# Reading an antibody interface with an SCP domain

The target is an SCP domain-containing protein from Actinomycetes: MNSQRSKAGCRAVRANSALQTAAQRHSADMAAKDYFSHTSKDGRTFADRIRAAGYRGSTIGENIAAGQSTASAVMRSWMASSGHRANILNCSFTALGVGHATGGSYGHYWTQDFGG

The starting binder is an antibody Fv: VH: EVQLLESGGGLVQPGGSLRLSCAASGFDFDDSAMSWVRQAPGKGLEWVSSIMGDDDSTYYADSVKGRFTISRDNSKNTLYLQMNSLRAEDTAVYYCARLASGRDKKGYATAVWGQGTTVTVSS VL: QAVLTQPASLSASPGASASLTCTLRSGINVGIYNVTWYQQKPGSPPQYLLRYRSDSDKQQGSGVPSRFSGSKDASANAGILLISGLQSEDEADYYCMILLDSKWVFGGGTKLTVL

Co-folded model of the target and the binder:
């Protein structure tokens, strides 16, 4: 993650516990309820989830993925997608949380929540 | 009930194009990843392409990459496969498919395959 | 090398059990994948039977009898579909599938004959 950001001239992001909690909860929810969306089944957006976990920053972003069994495979897939890559290389982000859950039809569900 | 119905198959010359459609009903299409799987006459199953519900991330088999484009229209609950530069080896029955997902009251997942649409690429 | 290898054919008697194998290529560990199984009868689309990752993470298809079950043989790096109490209607082609980085990979299929 931070290696790719350094190549683009961005500062490293730091782990943030609120973003981690939001990301992990969303990955677990997608696996348990077997869906794949930035919007939870109860209608909450990723901004709602991040706020509920206690993150107060207003600059936020989210990437999700399903089916990759390793973090390196997930990073390759995200970097190959222009929308996901744009979040990873957004130099305004300073904070990160990552979630991973197993289960469901895709077997693995991943969430990156960014904050600035 | 969950249903998938493919259409748009037919006879086409090599180098030609076709667009396949898959009408979906009975499930939350917007949140579902969708796939195309084909089967050449007398052969096994071959995955062609998938589209995810998030940011429309797409995946393609190497055999079709650069020639086929998967897309979806969530307002019409419809999956598409645009097939360009068709070759004889693309001749197959094309199935619209979804992985088993969700749980009913008894804990069972519903998986869905369409009945298929036939594409024949021949001079 | 094929990612998934299935024997081309298998025969068994009515009332017996059949054990269909799906062997993953060396370097792809069966333990971390859903091995998904489909049944296909002539002239019909495939039908989902089940997926199996572990005893605590598996899913039967709607309407699929409990005599169909999944397991794994870690020493052989293989997924297993067990069909007990074989009936003539179980005669079909059977395909295994895994998601390899979100791409579907099928085995070549096994034709099960019930004699």
């Amino acid at each position: 993650m931070n290696s790719q950001r350094s190549k683009a001239g961005c500062r490293a992001v730091r782990a943030n516990s609120a973003l981690q909690t939001a990301a992990q909860r969303h990955s677990a929810d997608m696996a348990a309820k077997d869906y794949f969306s930035h919007t939870s089944k109860d209608g909450r957006t990723f901004a709602d989830r991040i706020r509920a976990a206690g993150y107060r920053g207003s600059t936020i972003g989210e990437n999700i993925a399903a089916g990759q069994s390793t973090a390196s495979a997930v990073m390759r897939s995200w970097m190959a997608s222009s929308g996901h890559r744009a979040n990873i290389l957004n130099c305004s982000f300073t904070a990160l949380g990552v979630g991973h859950a197993t289960g469901g039809s895709y077997g693995h569900y991943w969430t990156q929540d960014f904050g600035g | 009930e969950v249903q998938l119905l493919e259409s748009g198959g037919g006879l086409v010359q090599p180098g030609g194009s076709l667009r396949l459609s898959c009408a979906a009903s009975g499930f939350d299409f917007d949140d579902s990843a969708m796939s195309w799987v084909r089967q050449a006459p007398g052969k096994g199953l071959e995955w062609v392409s998938s589209i995810m519900g998030d940011d429309d991330s797409t995946y393609y088999a190497d055999s079709v990459k650069g020639r086929f484009t998967i897309s979806r229209d969530n307002s019409k609950n419809t999956l598409y496969l645009q097939m360009n530069s068709l070759r004889a080896e693309d001749t197959a029955v094309y199935y619209c498919a979804r992985l088993a997902s969700g749980r009913d009251k008894k804990g069972y997942a519903t998986a869905v395959w369409g009945q298929g649409t036939t594409v024949t690429v021949s001079s | 090398q094929a990612v998934l290898t299935q024997p081309a054919s298998l025969s068994a008697s009515p009332g017996a059990s059949a054990s269909l194998t799906c062997t993953l290529r060396s370097g792809i560990n069966v333990g971390i994948y859903n091995v998904t199984w489909y049944q296909q009868k002539p002239g019909s689309p495939p039908q989902y039977l089940l997926r199996y990752r572990s005893d605590s993470d598996k899913q039967q298809g709607s309407g699929v009898p409990s005599r169909f079950s999944g397991s794994k043989d870690a020493s052989a790096n293989a997924g297993i579909l067990l069909i007990s109490g074989l009936q003539s209607e179980d005669e079909a082609d059977y395909y295994c599938m895994i998601l390899l980085d979100s791409k579907w990979v099928f085995g070549g299929g096994t034709k099960l004959t019930v004699l």

The site consists mostly of target loops: Asp34 to Lys41, Gly67 to Ser69 with the adjoining strand residue Ala66, and Gly103 to Gly107. Binder residues carry H: for heavy or L: for light and are numbered sequentially along each chain; unprefixed residues are the target's. Every structure and every verdict on binding here is computed rather than measured.

## 1. Position L:101

L:Asp101 grazes Gly67, Gln68, Ser69 and Ala73. What follows from changing L:aspartate 101 to tyrosine?

The candidate is predicted to bind much worse than the start, which remains the working design. No reliable pose emerges, so trouble fitting the ring is only a guess.

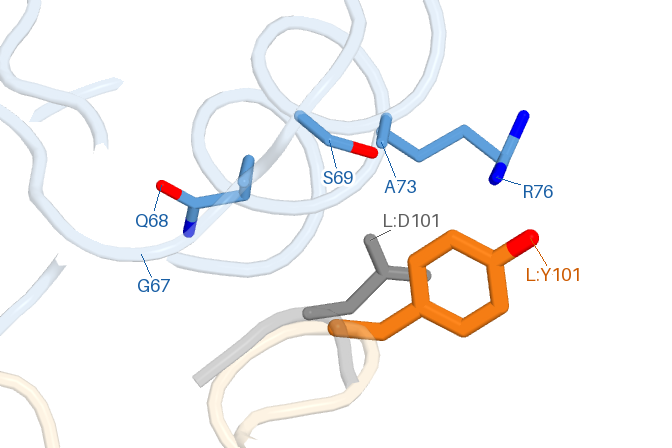
L:aspartate 101 (gray) to tyrosine (orange), overlaid on the earlier pose, with target Gly67, Gln68, Ser69 and Ala73 in blue. Here and below, any dashes link polar atoms that lie close in one sampled model; a bond that most other predictions lack is treated as absent in the text.

## 2. Position L:53

L:Arg53, in CDR-L2, only brushes Thr102. Does changing L:arginine 53 to serine matter?

The replacement is expected to reduce affinity, so arginine stays. The modelled complex is too uncertain to show why.

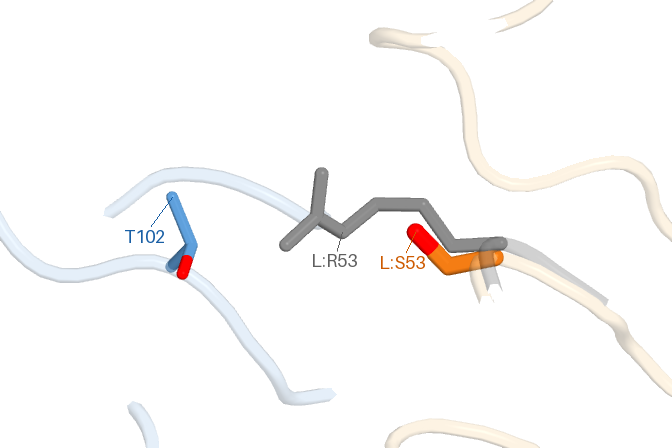
L:arginine 53 to serine, overlaid on the earlier pose near Thr102.

## 3. Positions H:33 and H:52

H:Ala33 scarcely reaches Tyr106, while H:Met52 rests against Phe36 and Tyr106. What if we change H:alanine 33 to proline and H:methionine 52 to leucine?

This candidate is predicted to bind much better and becomes the working design. Both new residues pack against both rings, and H:Leu52 also reaches Ala66. Elsewhere, H:Asp31 meets Tyr35, L:Arg53 meets Thr102 and H:Asp56 hydrogen-bonds to the Gly83 backbone, while H:Asp54 leaves His38. Less flexible nonpolar side chains probably suit this aromatic patch, though neither replacement can be credited alone.

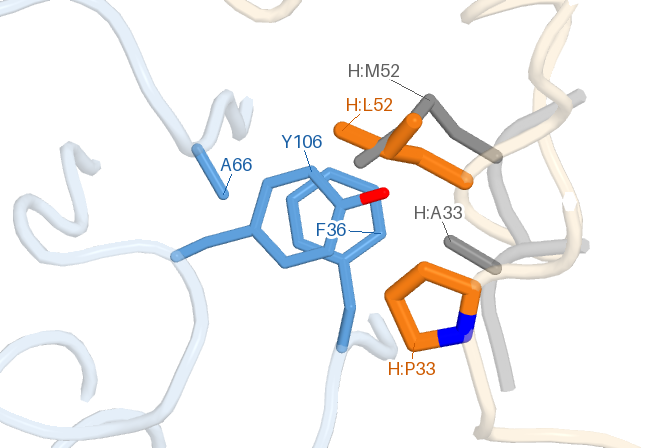
H:alanine 33 to proline and H:methionine 52 to leucine, with Phe36, Ala66 and Tyr106.

## 4. Position H:31

H:Asp31, in CDR-H1, touches Tyr35, shares a backbone hydrogen bond with Phe36 and forms a salt bridge with Lys41. How does H:aspartate 31 to tyrosine fare?

Predicted affinity falls, and aspartate stays. Tyrosine keeps the Tyr35 and Phe36 contacts and adds Ser37, but gives up the salt bridge, a plausible cost. Hydrogen bonds from H:Asp56 to Gly83 and L:Ser102 to Gly67 also disappear.

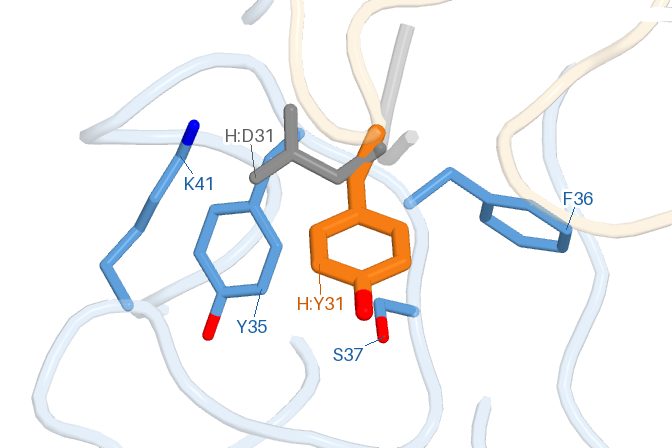
H:aspartate 31 to tyrosine, with Tyr35, Phe36, Ser37 and Lys41.

## 5. Position L:102

In CDR-L3, L:Ser102 hydrogen-bonds to Gln68 and the backbones of Ala66 and Gly67. What does L:serine 102 to glycine do?

It is expected to reduce affinity sharply and is set aside. All three bonds fade to glancing contact. Glycine lacks the hydroxyl, and its flexibility may also loosen the backbone pairing.

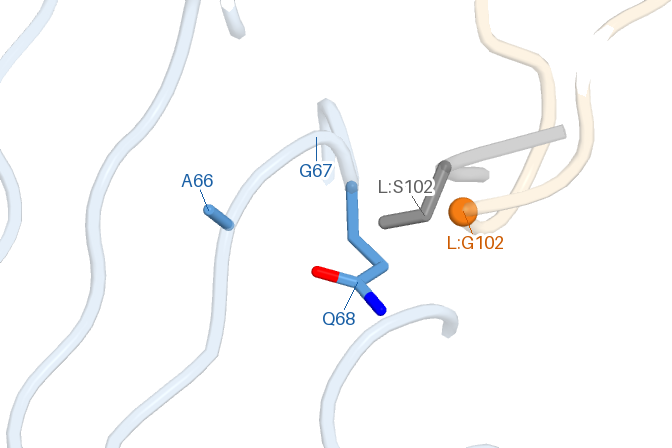
L:serine 102 to glycine, with Ala66, Gly67 and Gln68.

## 6. Position L:32

L:Ile32, in CDR-L1, lightly touches Ser69 and His108. Does a swap of isomers, L:isoleucine 32 to leucine, register?

The replacement is expected to enhance affinity and joins the working design. Leucine merely brushes His108, so the contacts leave the gain unexplained.

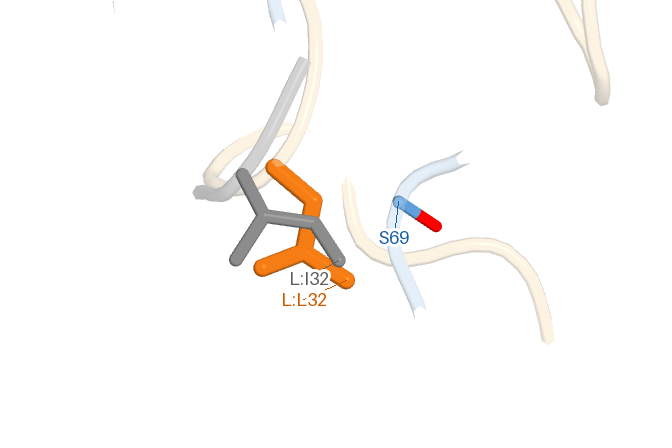
L:isoleucine 32 to leucine, near Ser69.

## 7. Position H:31

H:Asp31 still engages Tyr35, Phe36 and Lys41. What about H:aspartate 31 to glutamate, the same charge on a longer arm?

The candidate is predicted to bind worse and is dropped. Glutamate keeps all three interactions and adds packing against Lys41, so the contacts offer no explanation. Taken with the tyrosine result, this suggests that aspartate's shortness matters.

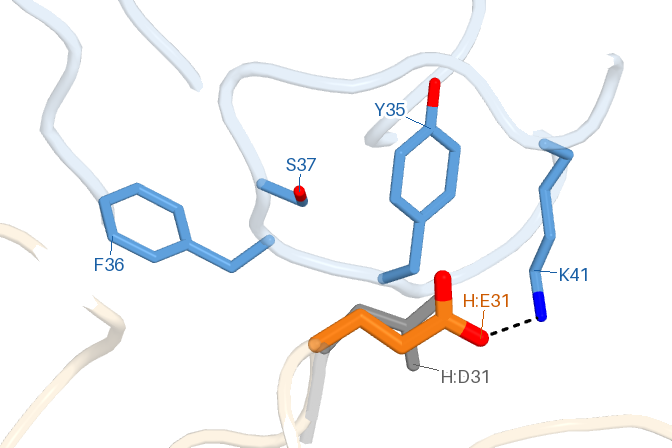
H:aspartate 31 to glutamate, with Tyr35, Phe36, Ser37 and Lys41.

## 8. Positions H:56 and L:51

H:Asp56 now skims Ser81, Gly83 and His84, while framework residue L:Arg51 lies against Gly104. What comes of H:aspartate 56 to threonine together with L:arginine 51 to glycine?

Expected affinity drops steeply, and neither is kept. Neither new residue holds a steady target contact. H:Leu52 leaves Ala66, and hydrogen bonds from L:Asn34 to Gly104 and L:Arg53 to Gly107 vanish. A looser hold on that loop may be responsible, but this pair cannot apportion the loss.

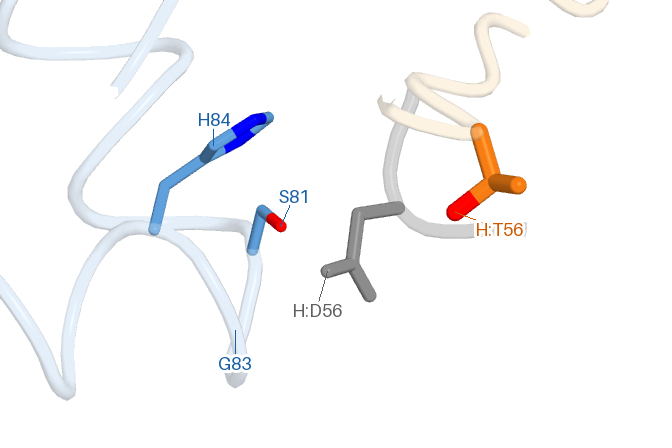
H:aspartate 56 to threonine, with Ser81, Gly83 and His84.

## 9. Position H:35

H:Ser35 sits just within reach of Tyr106. How does H:serine 35 to leucine play out beside that ring?

Much worse binding is predicted, so serine remains. There is no dependable pose to inspect; perhaps leucine lacks room.

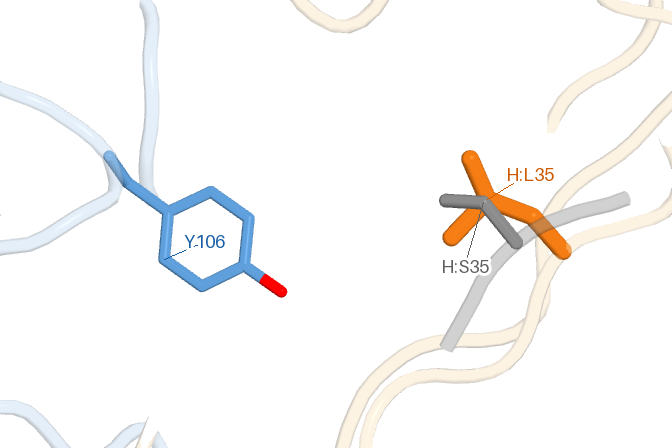
H:serine 35 to leucine, near Tyr106.

## 10. Positions H:50 and H:59

In CDR-H2, H:Ser50 grazes Tyr106 and H:Tyr59 hydrogen-bonds to Gln68. What happens with H:serine 50 to threonine plus H:tyrosine 59 to phenylalanine?

The pair is expected to reduce affinity and is left behind. Threonine still grazes Tyr106, while phenylalanine only brushes Gln68 and Ser77. Losing tyrosine's hydroxyl and its bond is a likely cause, though threonine may contribute.

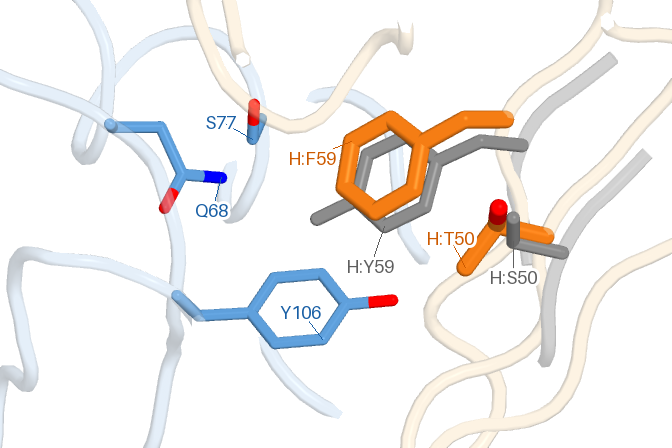
H:serine 50 to threonine and H:tyrosine 59 to phenylalanine, with Gln68, Ser77 and Tyr106.

## 11. Position L:51

L:Arg51 leans on Gly104. What should we expect from L:arginine 51 to asparagine alone?

This candidate is predicted to bind far worse, and arginine stays. Asparagine makes no lasting target contact, and L:Asn34 and L:Arg53 again lose their bonds to Gly104 and Gly107. Arginine's long side chain may position the loop for these neighbors.

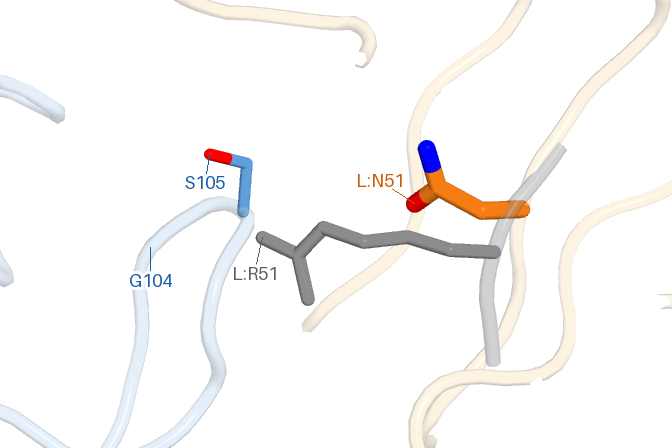
L:arginine 51 to asparagine, with Gly104 and Ser105.

## 12. Position L:102

L:Ser102 bonds with Ala66, Gly67 and Gln68. How does adding charge, L:serine 102 to aspartate, affect things?

Predicted affinity falls heavily, and the working design stands. No trustworthy pose results. A carboxylate cannot donate a hydrogen bond as serine's hydroxyl can, which may matter so near the target's backbone.

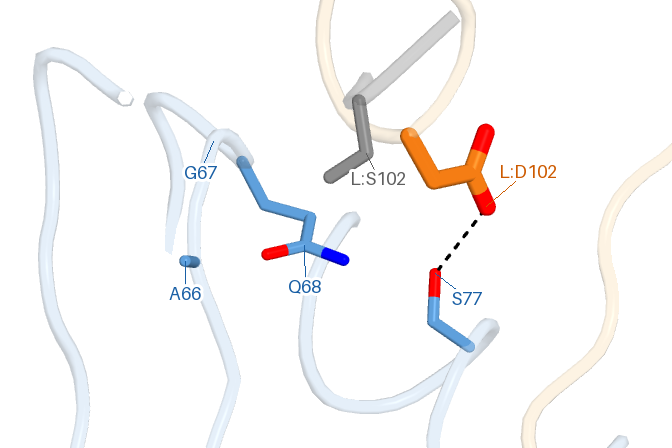
L:serine 102 to aspartate, with Ala66, Gly67, Gln68 and Ser77.

## 13. Position L:51

Consider again the contact of L:Arg51 with Gly104. Where does L:arginine 51 to serine lead?

It too is predicted to bind far worse and is discarded. Serine has no stable target contact, and the same bonds to Gly104 and Gly107 go, although L:Asp101 gains one to the Ser69 backbone. Insufficient reach would fit all three replacements here.

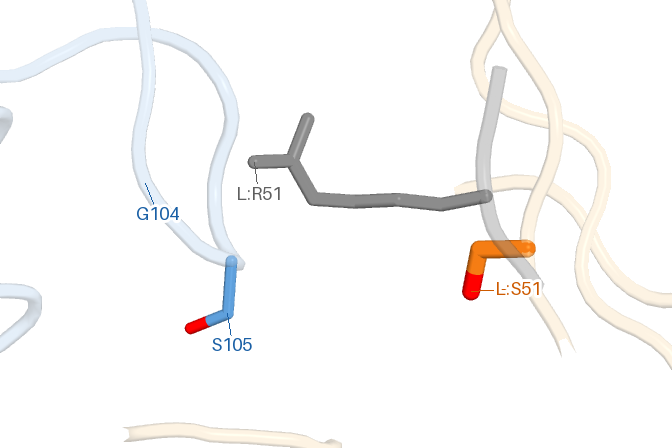
L:arginine 51 to serine, with Gly104 and Ser105.

## 14. Position L:99

L:Leu99, in CDR-L3, presses against Tyr106. What does moving its branch point, L:leucine 99 to isoleucine, bring?

The replacement is expected to enhance affinity and is carried forward. Isoleucine contacts both Tyr106 and Gly67, L:Asp101 gains a backbone hydrogen bond with Gly67, and L:Trp104 bonds to Tyr106. The new shape seems to seat CDR-L3 better against both target loops.

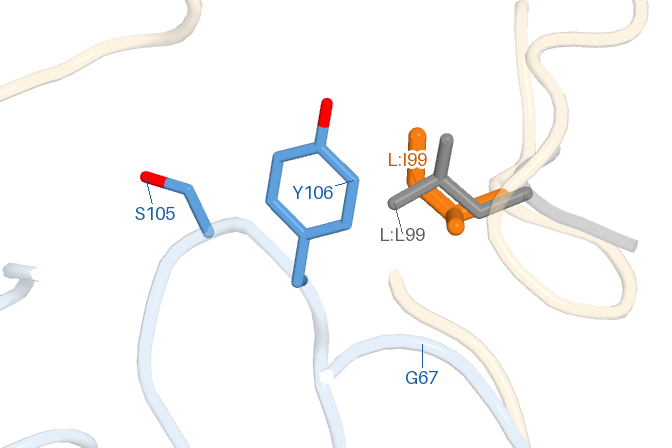
L:leucine 99 to isoleucine, with Gly67, Ser105 and Tyr106.

## 15. Positions L:53 and L:102

L:Arg53 rests on Thr102 and bonds to the Gly107 backbone; L:Ser102 retains its three bonds. What of L:arginine 53 to phenylalanine with L:serine 102 to threonine?

Binding is predicted to be much worse, so neither is adopted. With no credible pose, we cannot separate the loss of arginine's hydrogen-bond donors from possible crowding by threonine's methyl.

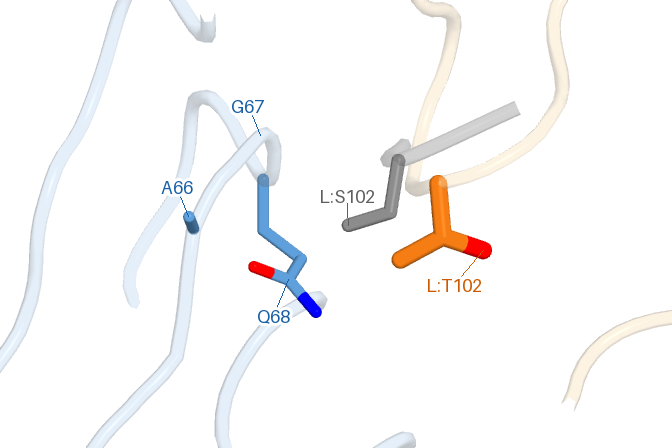
L:serine 102 to threonine, with Ala66, Gly67 and Gln68.

## 16. Position L:34

L:Asn34, in CDR-L1, hydrogen-bonds to the backbones of Gly104 and Ser105. How does L:asparagine 34 to serine compare?

The candidate is predicted to bind worse, and asparagine stays. Serine keeps only the Gly104 bond, probably being too short for both. L:Arg51 gains interactions with Asp34 and Ser105, and L:Arg53 with Gly103, but H:Asp28 loses its Lys41 salt bridge and H:Asp31 its hold on Tyr35 and Phe36.

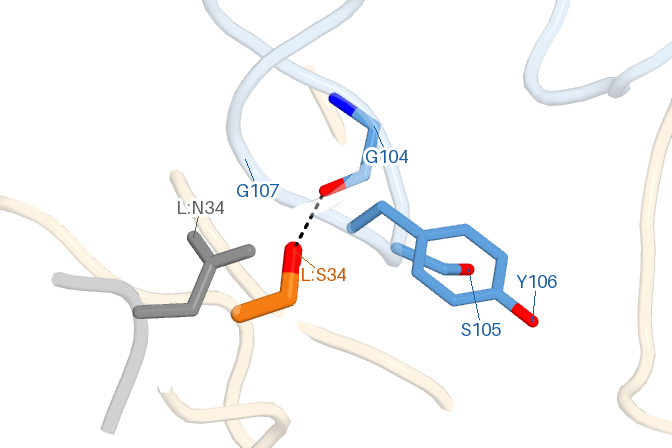
L:asparagine 34 to serine, with Gly104, Ser105, Tyr106 and Gly107.

## What the target asks of a binder

The best design carries H:Pro33, H:Leu52, L:Leu32 and L:Ile99, and is predicted to bind far better than the start: VH: EVQLLESGGGLVQPGGSLRLSCAASGFDFDDSPMSWVRQAPGKGLEWVSSILGDDDSTYYADSVKGRFTISRDNSKNTLYLQMNSLRAEDTAVYYCARLASGRDKKGYATAVWGQGTTVTVSS VL: QAVLTQPASLSASPGASASLTCTLRSGINVGLYNVTWYQQKPGSPPQYLLRYRSDSDKQQGSGVPSRFSGSKDASANAGILLISGLQSEDEADYYCMIILDSKWVFGGGTKLTVL

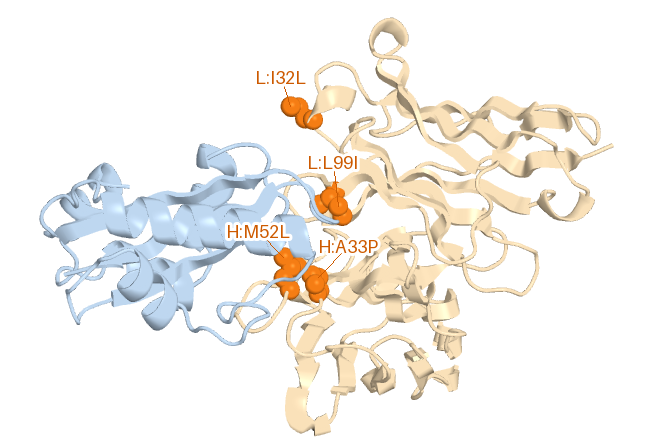
The final complex, with the target pale blue, the binder pale orange and side chains that differ from the start as orange spheres.

The predictions favor compact nonpolar side chains around the target's aromatic rings: H:Pro33 and H:Leu52 together against Phe36 and Tyr106, and L:Ile99 between Tyr106 and Gly67. They also prefer leucine at L:32, for unclear reasons.

Around that patch, they favor polar residues of the right length. L:Asn34, L:Arg51 and L:Arg53 hold the loop from Gly104 to Gly107, L:Ser102 bonds along Ala66 to Gln68, H:Tyr59 offers Gln68 a hydroxyl, and H:Asp31 pairs with Lys41. They argue against shortening L:34, L:51 or L:53, removing the hydroxyl at L:102, or adding bulk at H:31, H:35 or L:101.